# Substitutions in a nanobody designed against methylated-DNA--[protein]-cysteine S-methyltransferase

The target was methylated-DNA--[protein]-cysteine S-methyltransferase from Secundilactobacillus malefermentans.

Target sequence: MQISLNQLTLPNFKLWIGVSKRGLVFVGAPNGAKDEINNFYDPATIDTTEISNLDVFKKWFVSYFAGRKSAMPPIDRTIGTDFQKRVWRTLEQVTYGTTVSYGELAEKMGQKTAARAVAHAVSHNPVMYLVPCHRVIKSDGKIGQYSAGPELKAALLKMESQGGELEWPSTTP

Starting nanobody, numbered sequentially: QVQLQESGGGLVQAGGSLRLSCAASGSIAGFNSMTWYRQAPGKQREWVATMLSSGITVYASSVEGRFTLSRDNAKNTVYLQMNSLKPEDTAVYYCNLGRGRDNYWGQGTQVTVSS

Folding the sequences together gives this model.
Amino acid sequence: MQISLNQLTLPNFKLWIGVSKRGLVFVGAPNGAKDEINNFYDPATIDTTEISNLDVFKKWFVSYFAGRKSAMPPIDRTIGTDFQKRVWRTLEQVTYGTTVSYGELAEKMGQKTAARAVAHAVSHNPVMYLVPCHRVIKSDGKIGQYSAGPELKAALLKMESQGGELEWPSTTP
Amino acid sequence: QVQLQESGGGLVQAGGSLRLSCAASGSIAGFNSMTWYRQAPGKQREWVATMLSSGITVYASSVEGRFTLSRDNAKNTVYLQMNSLKPEDTAVYYCNLGRGRDNYWGQGTQVTVSS
């Protein structure tokens, strides 16, 4: 699999995205490092070839971070183990502004005893925002793990609860 | 327009406790989020903790286990209980309440932790 890595410039921050011939395979943290993608894919499979339909992907992110809906961009759904793919497909059903527990997610998959394995798969999601791992929390109401850190997860949940724009970095007065 | 006033700051010895209050001029029952930030001299403002109306709470790693968010809707006040304070917690603390596309800020309260 060959991945084209490009950086999107959004109104308030930049995002690295990785795209295969089938669609999106990686989305980084706001202002994240170029090499963040190496946590998920072999660097030998990644180049900086310009993505021909970059605006299709950019449009969704601009809309999402502004609190608006838009048409889903293509996502490469062939990535990951069979179990990871099932977890991530179930995650996509968790709607904007809502949350589920790790146990509830496992139950939706028909595997209610698999909450720890589900949490592991959730934490290894390479396609943030579109596959909304930030919407999965612990049953006690605590945030749980998030690969891009607890501040970003809190900011995303705050944004979605309000229907507003993402404030990032969250330090603006 | 809602106005916020932080209070409860002051000077405290390391290991001590403070409770910060964020009093709103109107009802807080309709707010979606309640967040505390802090800013030390010469540093960027940093996020401390967020509580959502759903009850979800999240804390920065540096304060988790020591700080607790709460609210009292009858008093239109949000609280930050700060225990086991460290000199590194010295900062001006700011309250933020979010409703829809609106975010409201207080003017800040100084916390100073002596060694």

All structures were predicted, and every binding outcome was inferred from them rather than measured.

## V58L

In the starting baseline, binder V58 in CDR2 packed against target I143 and A154. With V58L, predicted binding went up. Leucine kept both contacts and also reached target L157, so the longer aliphatic side chain probably filled this hydrophobic patch more completely. The design became the baseline.

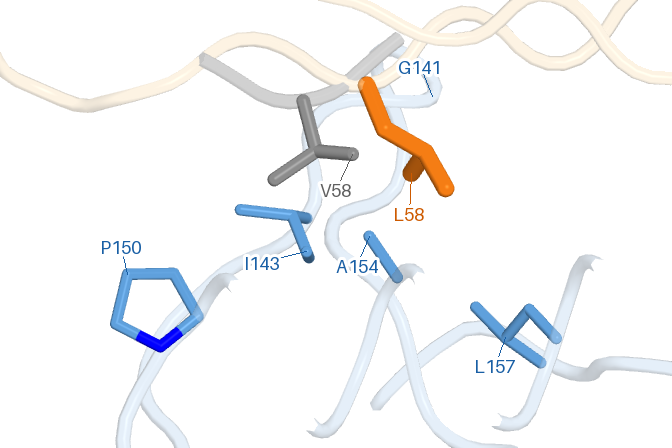
V58L near target I143, A154 and L157, with the old side chain gray, the new one orange and target residues blue, as in all close-ups. Dashes in these pictures mark polar contacts in a single prediction; the text counts only contacts that most of the models share.

## L58Y

Binder L58, resting on target I143, A154 and L157, was replaced by tyrosine. The binder ended up with far worse predicted binding. Y58 touched the same residues, and binder L52 gained a contact with target S161, so lost contacts did not explain the result. A rigid ring with a polar hydroxyl may have fitted the patch poorly. L58 was retained.

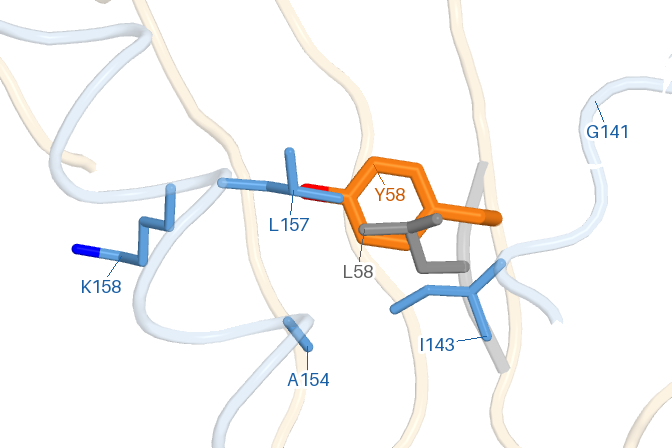
L58Y near target I143, A154 and L157.

## G98P

Binder G98 in CDR3 only grazed target Q162. The G98P design looked like a large step backward in the predictions. It could not be placed reliably on the target. Any side chain here might crowd the interface or restrict a loop shape that glycine allows. The baseline was unchanged.

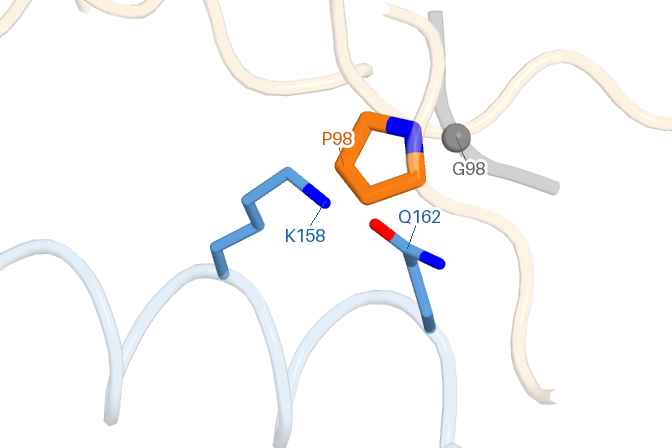
G98P laid onto the baseline pose, near target K158 and Q162.

## L58I and Y59A

Two CDR2 residues were substituted: L58, which packed on target I143, A154 and L157, and Y59, which brushed I143. Relative to the baseline, the design was predicted to bind about the same. I58 preserved the hydrophobic contacts, while A59 made no persistent contact. Isoleucine seemed an adequate stand-in and the tyrosine ring dispensable, although offsetting effects were possible. Neither substitution was kept.

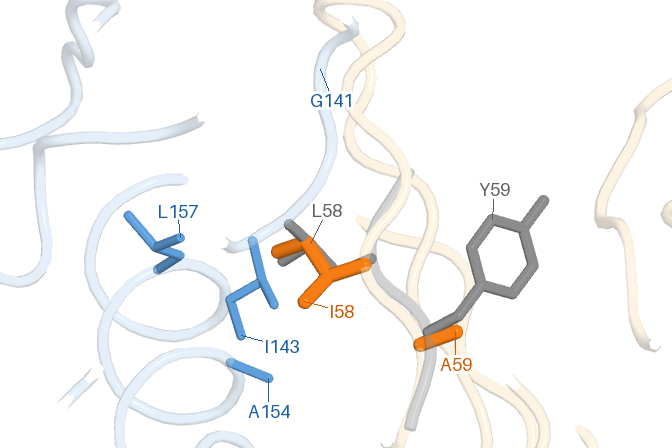
L58I and Y59A near target I143, A154 and L157.

## G100F

Binder G100 in CDR3 hydrogen-bonded to target Q162 through its backbone. When it was changed to phenylalanine, predicted affinity fell sharply. F100 kept that bond, added one between the two backbones and packed on target G163. These gains did not account for the decline, though a bulky hydrophobic ring may have been awkward at this polar helix end. G100 remained.

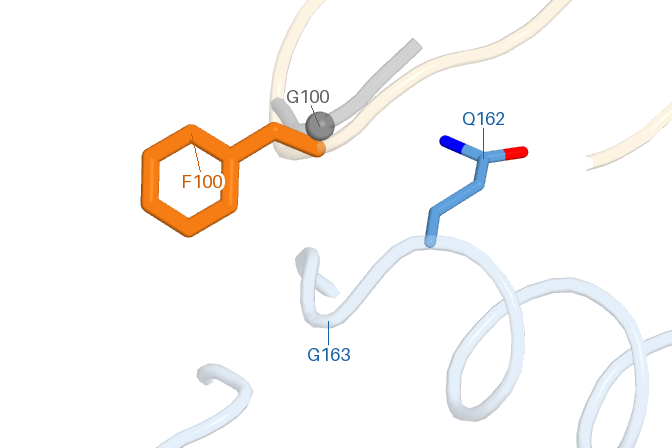
G100F near target Q162 and G163.

## S33T and R101Y

In the baseline, binder S33 in CDR1 packed on target K158 and hydrogen-bonded to Q162. Binder R101 in CDR3 bonded to the backbone of target A66 and formed a salt bridge with E165. S33T and R101Y together gave a steep decline in predicted affinity. No dependable pose emerged. Losing the positive charge beside E165 was a plausible cause, but this design could not separate the substitutions. Both were discarded.

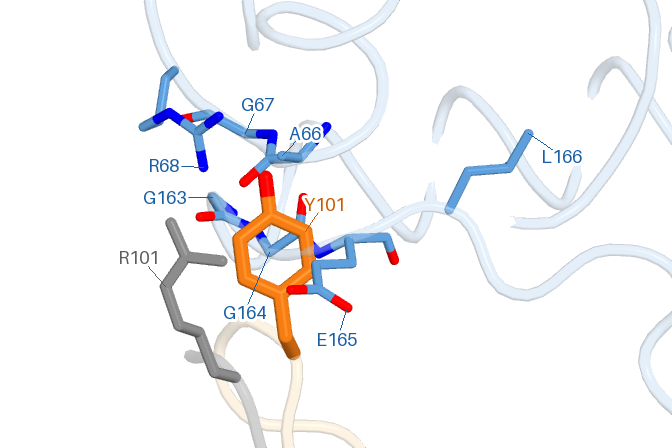
R101Y laid onto the baseline pose, near target A66, R68 and E165.

## G100N

Binder G100, whose backbone bonded to target Q162, was replaced by asparagine. Predicted binding stayed put. N100 preserved the backbone bond and added no contact, suggesting that a modest, neutral polar side chain was tolerated but had little to contribute. The baseline kept glycine.

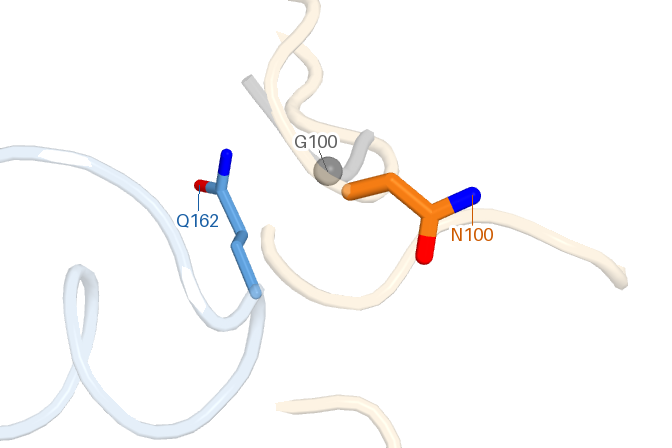
G100N near target Q162.

## R101L

Binder R101, the partner of target E165 and the A66 backbone, was changed to leucine alone. The binder was predicted to bind much worse. Its position on the target became uncertain. Leucine can supply neither a charge nor a side-chain hydrogen bond, which supported the inference that this site needed a basic residue. The substitution was dropped.

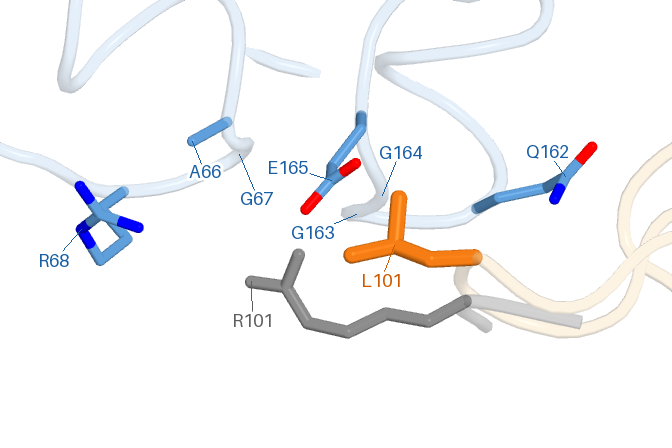
R101L laid onto the baseline pose, near target A66, R68 and E165.

## R101K and N103D

This design altered two CDR3 residues: R101, which engaged target A66 and E165, and N103, which hydrogen-bonded to target K158. In the predictions, the pair looked like a major setback. The complex had no well-defined pose. Lysine preserved the charge at 101, whereas aspartate introduced a negative charge near target K158 but also near E167, which might have repelled it. Neither substitution could be singled out here, and neither was adopted.

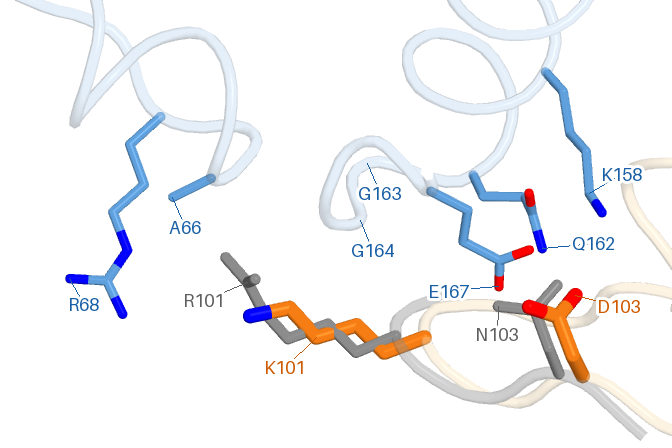
R101K and N103D near target A66, R68, K158 and E167.

## Y59F and N103D

Binder Y59, in marginal contact with target I143, became phenylalanine, and N103, bonded to target K158, became aspartate. Relative to the baseline, the design was expected to bind far worse. Again, no reliable pose was found. N103D was the likelier cause because it recurred in both pairs and position 59 had already accepted alanine, although it was never tested alone. The baseline stood.

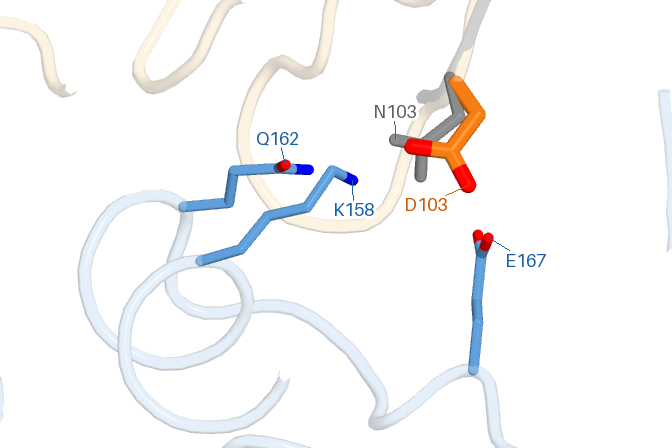
N103D laid onto the baseline pose, near target K158, Q162 and E167.

## S54N and R101K

Binder S54 in CDR2 had no stable target contact, while R101 bonded to the target A66 backbone and paired with E165. With S54N and R101K, predicted affinity rose.

N54 just reached target T99. K101 lost the A66 bond and lay near the like-charged target R68, but it packed on E165 and kept the salt bridge. Elsewhere, binder S53 gained backbone and side-chain hydrogen bonds to target S161, and binder L52 packed on S161. Binder N32, I56 and L58 lost packing on target S161, T99 and A154, respectively.

The interface appeared to have resettled, and the gain could not be assigned to either substitution. The tolerance of lysine did cast further suspicion on N103D in the earlier pair. This design became the baseline.

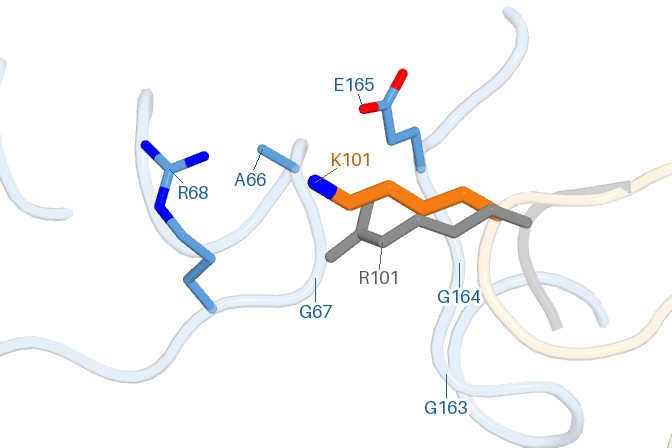
R101K near target A66, R68 and E165.

## I56R

Binder I56 in CDR2 packed on I137 in a target loop. I56R gave a predicted improvement over the baseline. R56 still packed on I137 and added a hydrogen bond to target T99. Arginine probably suited this mixed surface because its aliphatic stem could cover the isoleucine while its polar tip reached the threonine. The substitution was carried forward.

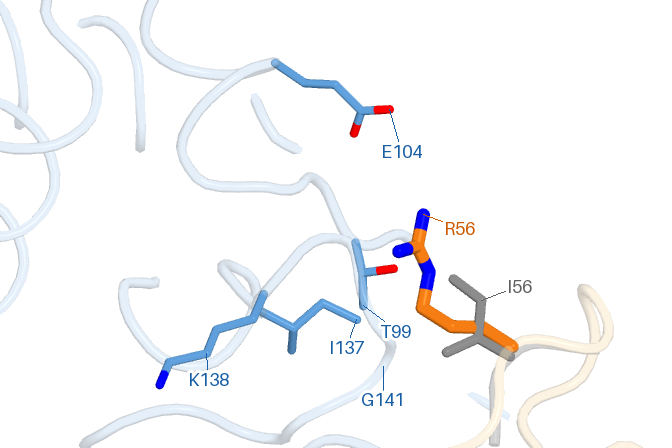
I56R near target T99, E104 and I137.

## G98D

Binder G98, in slight contact with target Q162, was changed to aspartate. Predicted binding went down steeply. The design could not be positioned with confidence, despite the potential for charge pairing with nearby target K158. Since proline and aspartate are so different, their shared outcome suggested a need for glycine's small size or backbone freedom. G98 was retained.

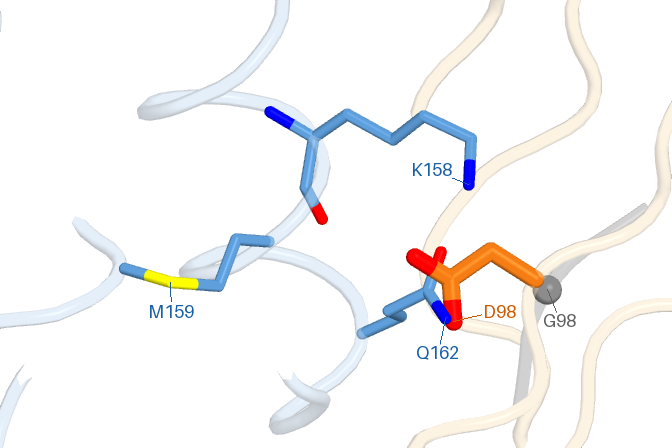
G98D laid onto the baseline pose, near target K158, M159 and Q162.

## S53A

Binder S53 in CDR2 hydrogen-bonded to target S161 through both its backbone and its hydroxyl. With alanine here, the binder was predicted to bind about as well as before. Only the backbone bond remained, implying that the hydroxyl contributed little. The baseline kept serine.

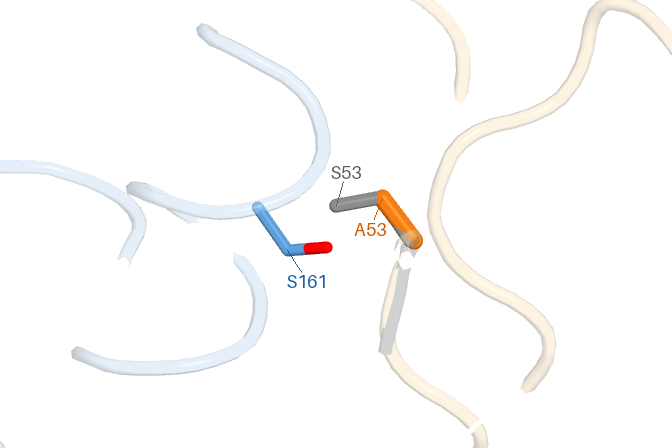
S53A near target S161.

## S33T

Binder S33, hydrogen-bonded to target Q162, was replaced by threonine, this time alone. The design looked essentially equivalent to the baseline in predicted binding. T33 kept the bond and packed on target K158, S161 and Q162, while binder N32 lost its backbone bond to S161. These changes may have cancelled out. The result also pointed to R101Y as the damaging member of the earlier pair, although the baseline had since changed. S33T was not adopted.

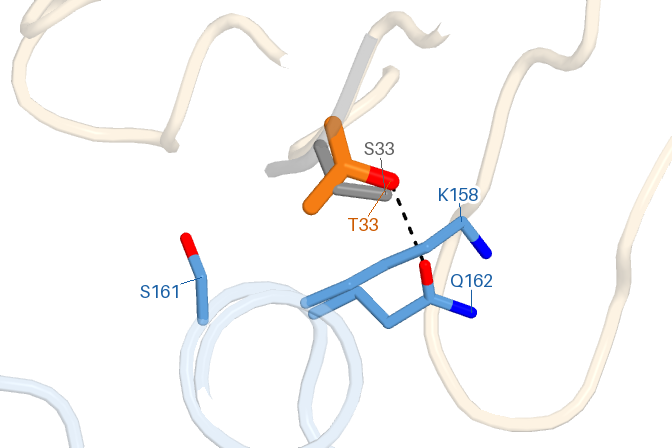
S33T near target K158, S161 and Q162.

## G100D

The backbone of binder G100 now bonded to both the backbone and the side chain of target Q162. On substitution with aspartate, predicted affinity fell. D100 kept those bonds, and binder framework residue R45 gained packing on target S170, so the contacts offered no explanation. Because the similarly sized asparagine had been tolerated on an earlier baseline, negative charge was a possible cause. Glycine was kept.

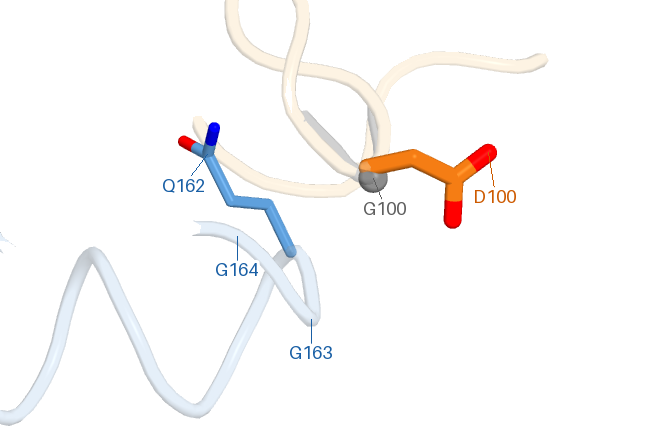
G100D near target Q162, G163 and G164.

## Final design and target preferences

The best design carried S54N, I56R, V58L and R101K. It had a confidently modelled interface and was predicted to bind far better than the starting nanobody.

Final sequence: QVQLQESGGGLVQAGGSLRLSCAASGSIAGFNSMTWYRQAPGKQREWVATMLSNGRTLYASSVEGRFTLSRDNAKNTVYLQMNSLKPEDTAVYYCNLGRGKDNYWGQGTQVTVSS

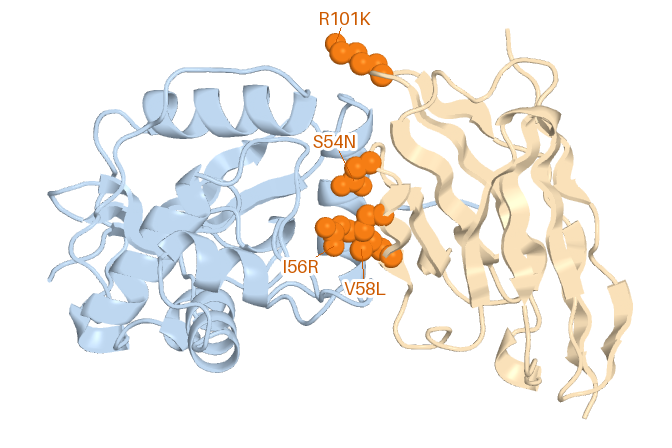
The final complex, with the target pale blue, the binder pale orange and side chains that differ from the start as orange spheres.

The modelled interface centred on the target helix bearing A154, L157, K158, S161 and Q162. Binder N32 and S53 hydrogen-bonded to S161, S33, G100 and N103 to Q162, and N96 and N103 to K158. Binder W47, L52 and L58 covered the hydrophobic surface formed by target I137, I143, A154 and L157. Binder R45 and E64 added polar contacts with target S170 and K142, respectively.

In CDR2, the predictions favored a medium-sized aliphatic residue at binder position 58, leucine or probably isoleucine, and arginine at 56 to span target I137 and T99. In CDR3, they favored glycine at 98, glycine or asparagine at 100, a basic residue at 101 facing target E165, and the original asparagine at 103. The hydroxyl of binder S53 and the ring of Y59 appeared optional, and position 33 accepted serine or threonine.

The predictions argued against tyrosine at binder position 58, phenylalanine at 100, proline at 98 and loss of the positive charge at 101. They also disfavored aspartate at 98, at 100 and probably at 103, even with target K158 close to this loop.